# Side-chain changes in a minibinder against a bacterial DUF302 protein

The starting design is a 64-residue minibinder that rests its first and third helices against a bacterial DUF302 domain-containing protein. All structures and binding effects here are computed estimates that would need experimental confirmation.

Target sequence: MYYQVESGKNFEQAVLDVETAVKNHNFGVLHVHDLGNTLRSKGVEFKEDCKVFEICNPHKASQVLEIDMRLNMALPCRVSVYTENNQTKIGMIEPQKVLSLLSSNNVLNEIAQAVQDEVIKIIEEAK

Starting binder: SPEEAERDEILFLQILTEFIAEGPKTIEEAERARRFFRSLTVSDEMQRFANKVVDAWIRILRAQ

On binder helix 1, Glu6, Glu9 and Ile10 meet a target patch formed by Met1, Tyr2, Ile93 and Lys97. Further along, Thr17, Ile20 and Ala21 cover target His33, Leu35, Thr38 and Leu39, while Glu18 pairs with target Arg78. Helix 3 lays Phe49, Lys52, Trp57 and Ile60 along the target's helix and loop from Thr38 to Phe46. Each mutant is made from, and compared with, the parent sequence, meaning the best design at that point.

## Ile60 to Glu

Set against the starting design, the Ile60 to Glu mutant is predicted to bind far better. The isoleucine on helix 3 lies against target Lys42 but offers nothing to its charge. Glutamate keeps that contact and adds a salt bridge, which probably explains the gain. Glu60 is carried forward.

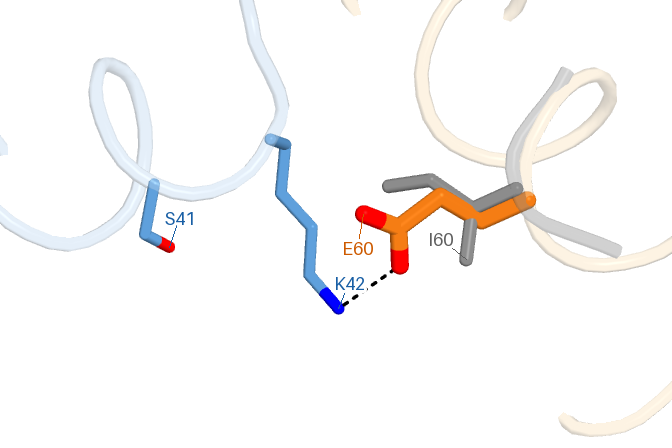
Ile60 to Glu beside target Ser41 and Lys42, with the old side chain in gray, the new one in orange and target residues in blue. These views use one predicted model apiece and draw its polar contacts as dashes; the text goes by what most predictions agree on, which may be fewer bonds.

## Val53 to Leu

With Val53 changed to Leu, the modelled interaction loses much of its strength. Valine on helix 3 touches target Leu39, whereas the mutant has no reliable bound structure. Leucine is also hydrophobic, so its extra length or different branching may be the problem. Val53 stays.

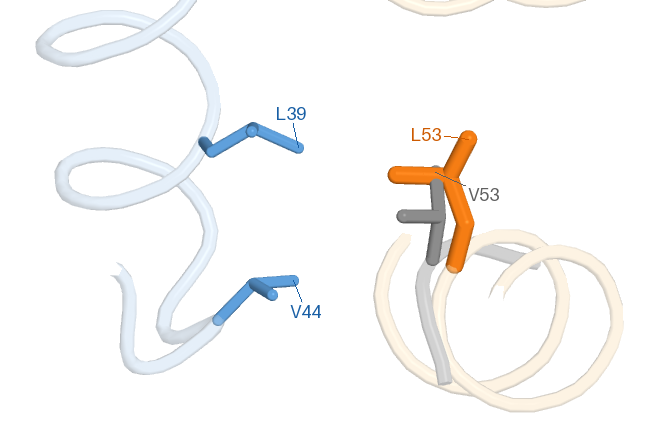
Val53 to Leu near target Leu39 and Val44.

## Ile20 to Leu

The Ile20 to Leu mutant is expected to engage the target far less strongly than the parent sequence. Ile20 nestles among Leu35, Thr38 and Leu39 on a target helix, and with leucine the binder cannot be placed with confidence. The two side chains are isomers, which suggests that shape matters here. Ile20 is retained.

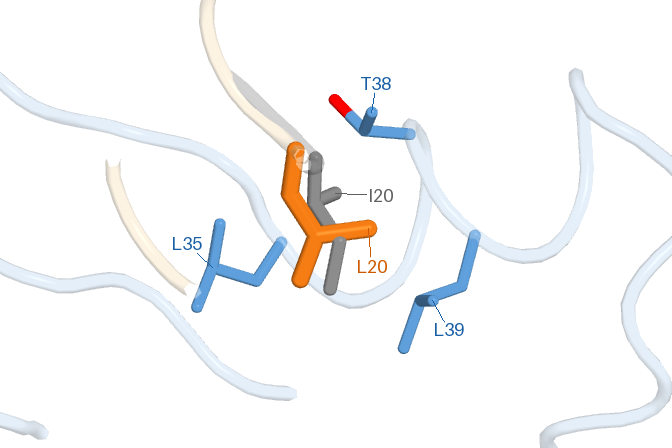
Ile20 to Leu with target Leu35, Thr38 and Leu39.

## Glu18 to Asp

Glu18 to Asp seems to help predicted binding. Although Glu18 pairs with target Arg78 in the starting design, it holds no consistent contact in the current parent sequence. The shorter aspartate makes that salt bridge, apparently gaining enough to outweigh its closeness to the negative charge of target Glu54. Asp18 joins Glu60 in the parent sequence.

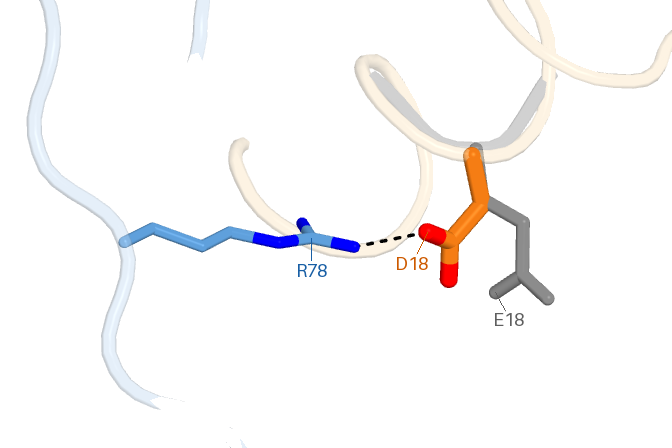
Glu18 to Asp beside target Arg78.

## Ala56 to Tyr

Compared with the parent sequence, Ala56 to Tyr gives far inferior computed binding. The alanine on helix 3 only grazes target Lys42 and Val44, and the mutant yields no trustworthy arrangement. There may be too little room for an aromatic ring beside this target loop. Alanine stays.

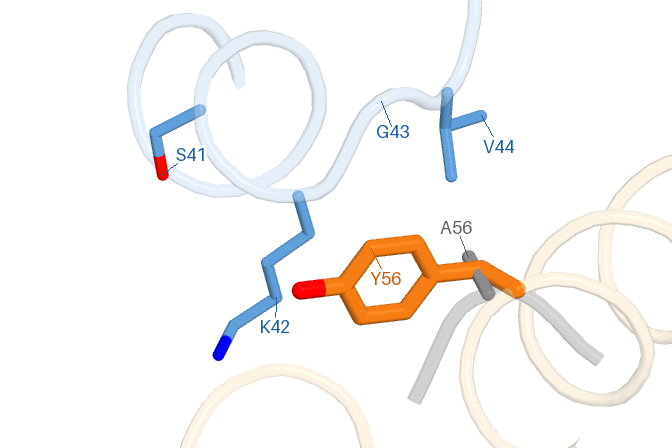
Ala56 to Tyr alongside target Ser41, Lys42, Gly43 and Val44.

## Glu6 to Leu and Ile20 to Thr

Combining Glu6 to Leu with Ile20 to Thr weakens the predicted interaction sharply. Leucine cannot replace Glu6's salt bridge to target Lys97, and threonine offers less hydrophobic surface to the site around target Leu35 and Leu39. Either could matter, but the bound structure is uncertain and the two effects cannot be separated. Neither mutation is kept.

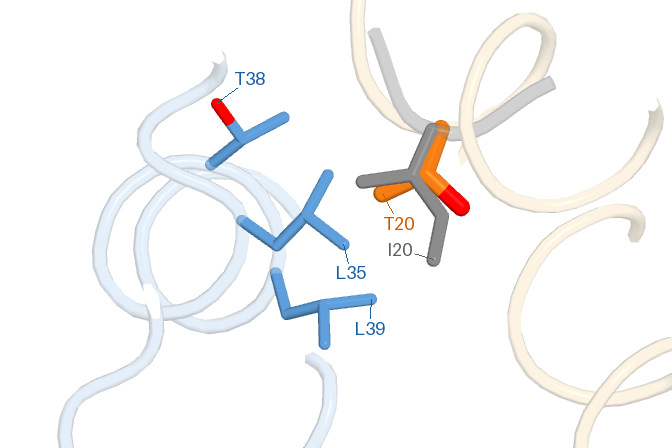
Ile20 to Thr among target Leu35, Thr38 and Leu39.

## Arg7 to Phe

The Arg7 to Phe mutant is modelled to hold the target much less strongly than the parent sequence. Arginine on helix 1 leans on target Leu101, and phenylalanine reaches both Leu101 and Leu102. The contacts do not explain the loss, though arginine's charge may be useful here. Arg7 remains.

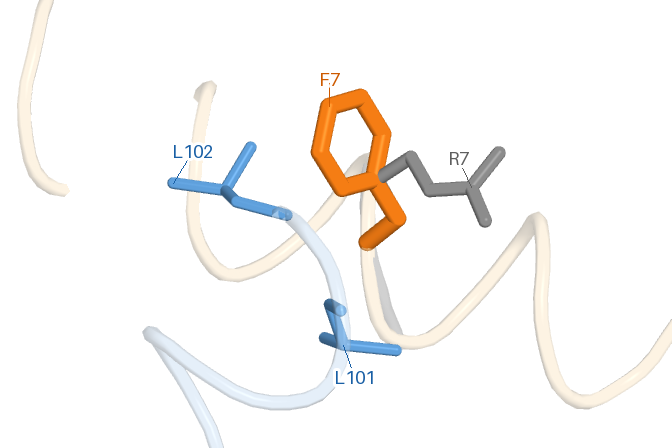
Arg7 to Phe near target Leu101 and Leu102.

## Arg7 to Ile

Arg7 to Ile appears to hurt predicted binding badly. Isoleucine still touches target Leu101, and binder Glu9 gains packing against target Tyr2, so again the contacts offer no explanation. With an aromatic and an aliphatic replacement both faring poorly, arginine seems to supply something beyond hydrophobic contact. It is retained.

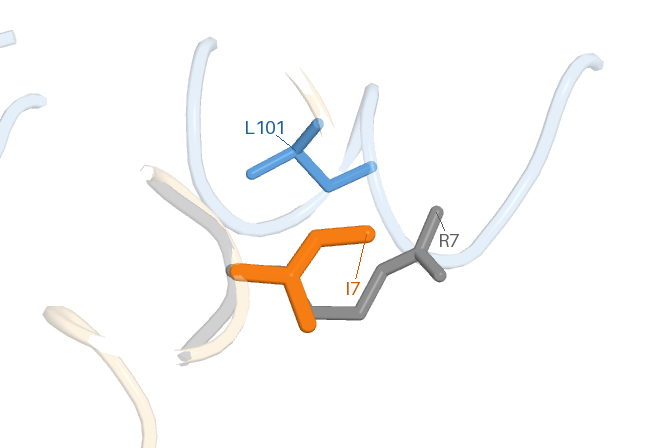
Arg7 to Ile beside target Leu101.

## Thr17 to Trp

Against the parent sequence, Thr17 to Trp comes out far worse in computed binding. Threonine sits against target Leu35 and Arg78. Tryptophan keeps Arg78 but trades Leu35 for target His33, Val52 and Glu54.

Nearby, binder Gln14 loses its backbone hydrogen bond with target Arg78, and binder Ala21 loses target His33. The bulky ring probably unsettles its neighbours, at a cost that is not repaid by binder Glu9 packing against target Tyr2 or binder Asp18 escaping target Glu54. Thr17 stays.

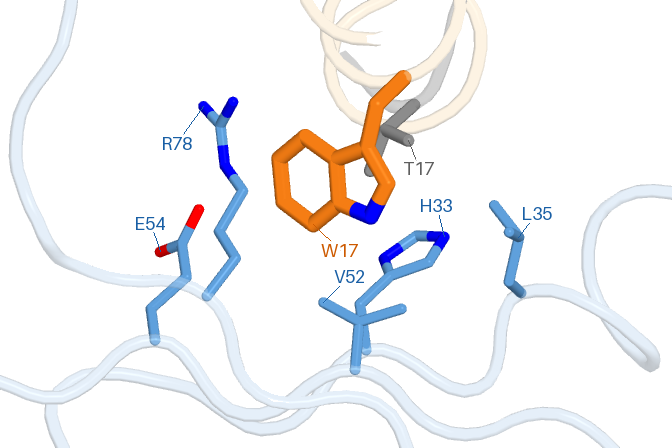
Thr17 to Trp with target His33, Leu35, Val52, Glu54 and Arg78.

## Val53 to Met

Val53 to Met costs the modelled interaction a great deal of strength. Methionine preserves the contact with target Leu39 and extends to target Val44, so no lost contact accounts for this. Together with the leucine mutant, it suggests that a compact, beta-branched residue fits best. Valine is kept.

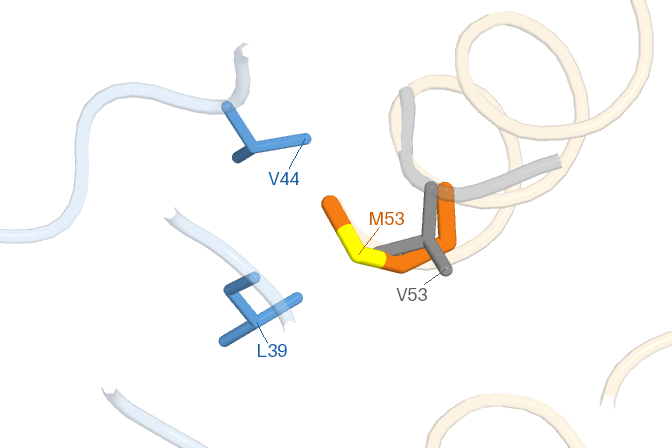
Val53 to Met near target Leu39 and Val44.

## Thr17 to Asp

The Thr17 to Asp mutant is predicted to engage the target far more weakly than the parent sequence. Threonine's contacts with target Leu35 and Arg78 give way to an uncertain binding mode. An acid near arginine might look attractive, but it would also sit beside a leucine and the binder's own Asp18, which plausibly disfavors it. Threonine remains.

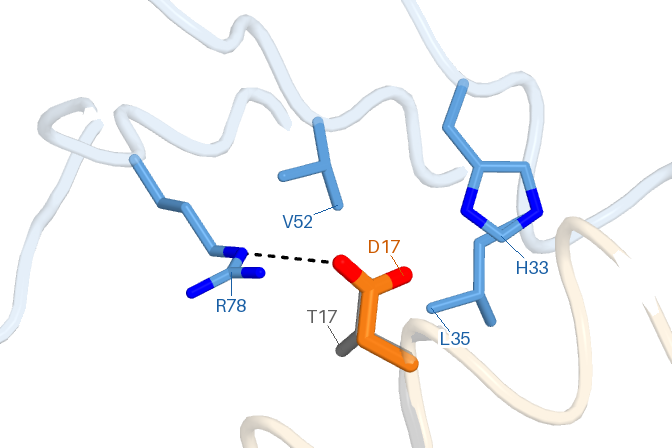
Thr17 to Asp with target His33, Leu35, Val52 and Arg78.

## Glu3 to Tyr

Glu3 to Tyr looks roughly neutral for predicted binding. Near the start of helix 1, glutamate only brushes target Leu101, and tyrosine finds no lasting contact. The position probably lies too far out to contribute much. The parent sequence keeps Glu3.

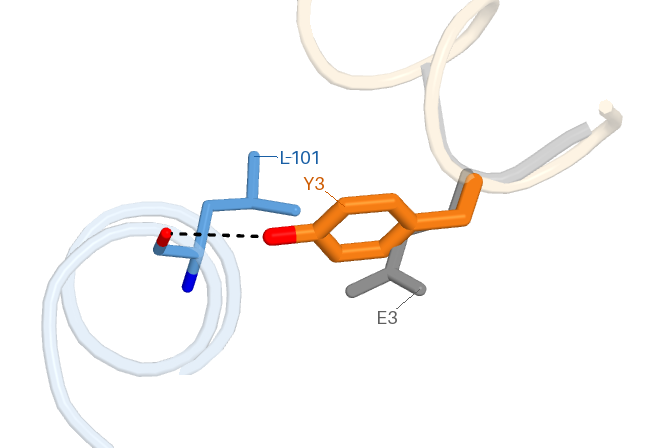
Glu3 to Tyr near target Leu101.

## Ile20 to Met

Set beside the parent sequence, Ile20 to Met has much poorer computed binding. Methionine still meets target Leu35 and Leu39 but misses Thr38. Binder Thr17 also loses target Leu35, and binder Val53 loses target Leu39. Isoleucine's shape therefore seems to support packing from both helices, and it stays.

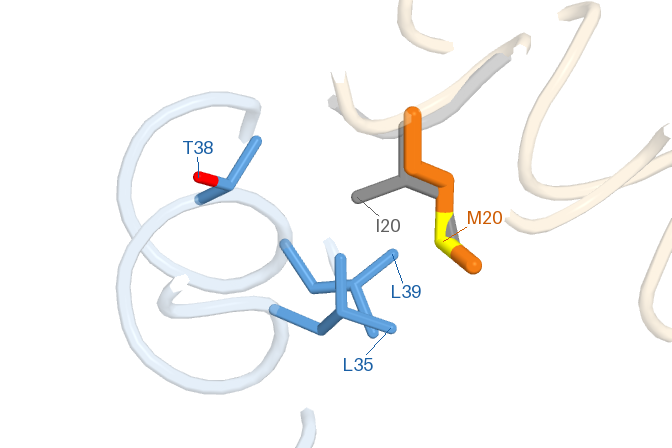
Ile20 to Met among target Leu35, Thr38 and Leu39.

## Glu6 to Trp

The predicted interaction falls off steeply with Glu6 to Trp. Glutamate rests on target Met1 and pairs with target Lys97, while the mutant has no dependable placement. Losing the charge pair is a likely cause, consistent with the earlier double mutant, although bulk could contribute. Glu6 is kept.

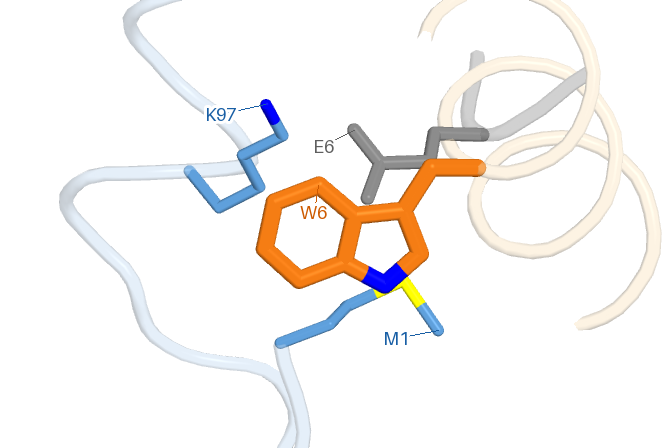
Glu6 to Trp beside target Met1 and Lys97.

## Gln14 to Met

The Gln14 to Met mutant is expected to engage the target about as strongly as the parent sequence. Both residues make a backbone hydrogen bond with target Arg78, which may be why this helix 1 position tolerates the swap. The mutation is not carried forward.

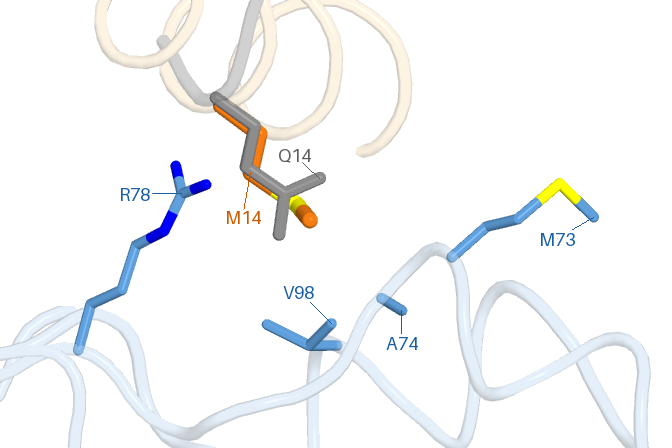
Gln14 to Met with target Met73, Ala74, Arg78 and Val98.

## Ala21 to Ile

Ala21 to Ile seems to improve computed binding. Both residues lie against His33 on a target strand, and isoleucine presumably covers it more fully. Binder Gln14 loses its hydrogen bond with target Arg78 and binder Thr17 loses target Leu35, but binder Asp18 is no longer close to target Glu54, which may relieve some repulsion. Ile21 enters the parent sequence.

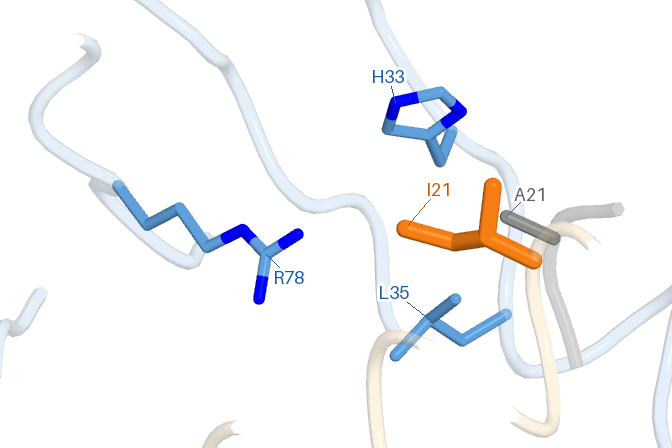
Ala21 to Ile near target His33, Leu35 and Arg78.

## Arg7 to Glu and Lys52 to Gly

Relative to the parent sequence, Arg7 to Glu with Lys52 to Gly is predicted to bind far worse. The contacts say little, since position 7 still meets target Leu101 and position 52 still skims target Val44. The result fits the other Arg7 replacements, but glycine could also destabilize helix 3, so neither mutation alone can be blamed. Both are dropped.

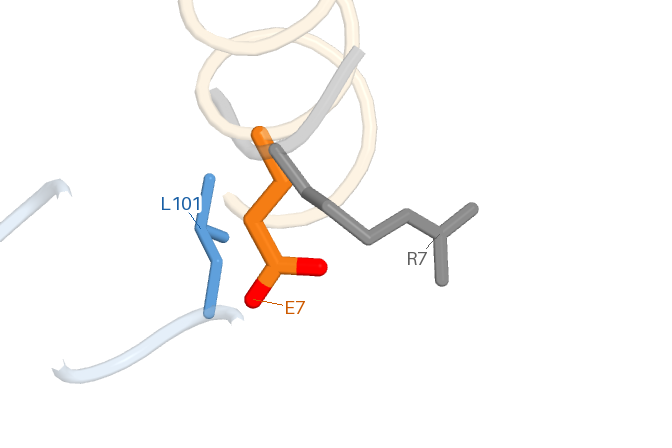
Arg7 to Glu beside target Leu101.

## Leu13 to Val and Glu45 to Lys

With Leu13 to Val and Glu45 to Lys together, the modelled interaction gains strength. On helix 1, the smaller valine keeps target Ile93 and gives up target Tyr2, while binder Val53 regains target Leu39. Position 45 on helix 3 has no stable target contact in either form. Better seating or a more favorable overall charge could be responsible, and neither mutation is tested alone. Both are carried forward.

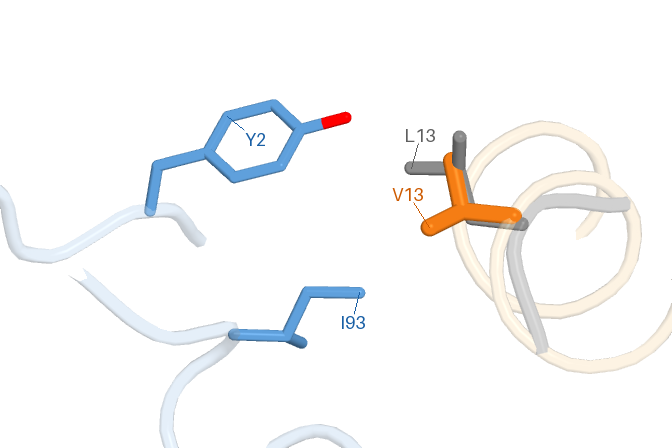
Leu13 to Val near target Tyr2 and Ile93.

## The final design and what this target wants

The best design overall combines Leu13 to Val, Glu18 to Asp, Ala21 to Ile, Glu45 to Lys and Ile60 to Glu. It is predicted to bind far better than the start, with a confidently modelled interface.

Final binder: SPEEAERDEILFVQILTDFIIEGPKTIEEAERARRFFRSLTVSDKMQRFANKVVDAWIRELRAQ

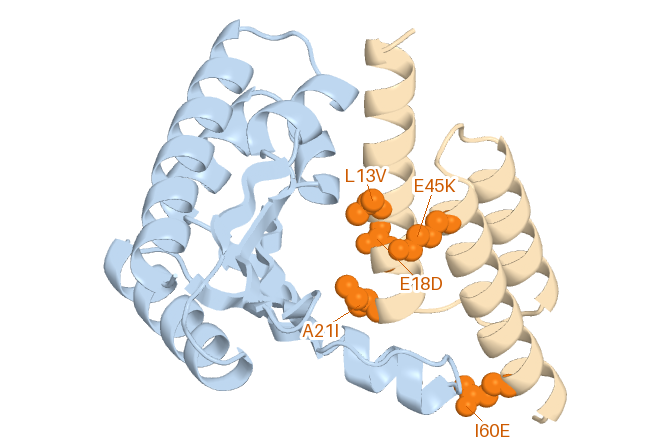
The whole final complex, with the target in pale blue, the binder in pale orange and side chains that differ from the start as orange spheres.

The predictions favor a closely fitted hydrophobic centre around target Leu35, Thr38 and Leu39. On the binder, that means isoleucine at 20 and valine at 53, accompanied by Phe49 and Trp57, plus isoleucine at 21 covering target His33 and Leu35. A second patch places binder Ile10 and Val13 against target Ile93, with binder Arg7, Ile10 and Leu11 against target Leu101.

Around these patches, the models favor acids facing the target's basic residues: binder Glu6 with target Lys97, Asp18 with target Arg78, and Glu60 with target Lys42. Binder Glu9 adds a hydrogen bond to target Tyr2, and binder Arg59 adds one to the backbone of target Lys42.

The predictions argue against reshaping binder Ile20, lengthening Val53, putting a large ring at 17 or 56, placing an acid at 17, or giving up Glu6 or Arg7. Positions 3 and 14 tolerate the replacements tried. Touching more of the target does not by itself improve predicted binding, which here seems to depend on side chains that fit the available space and complement the nearby charge.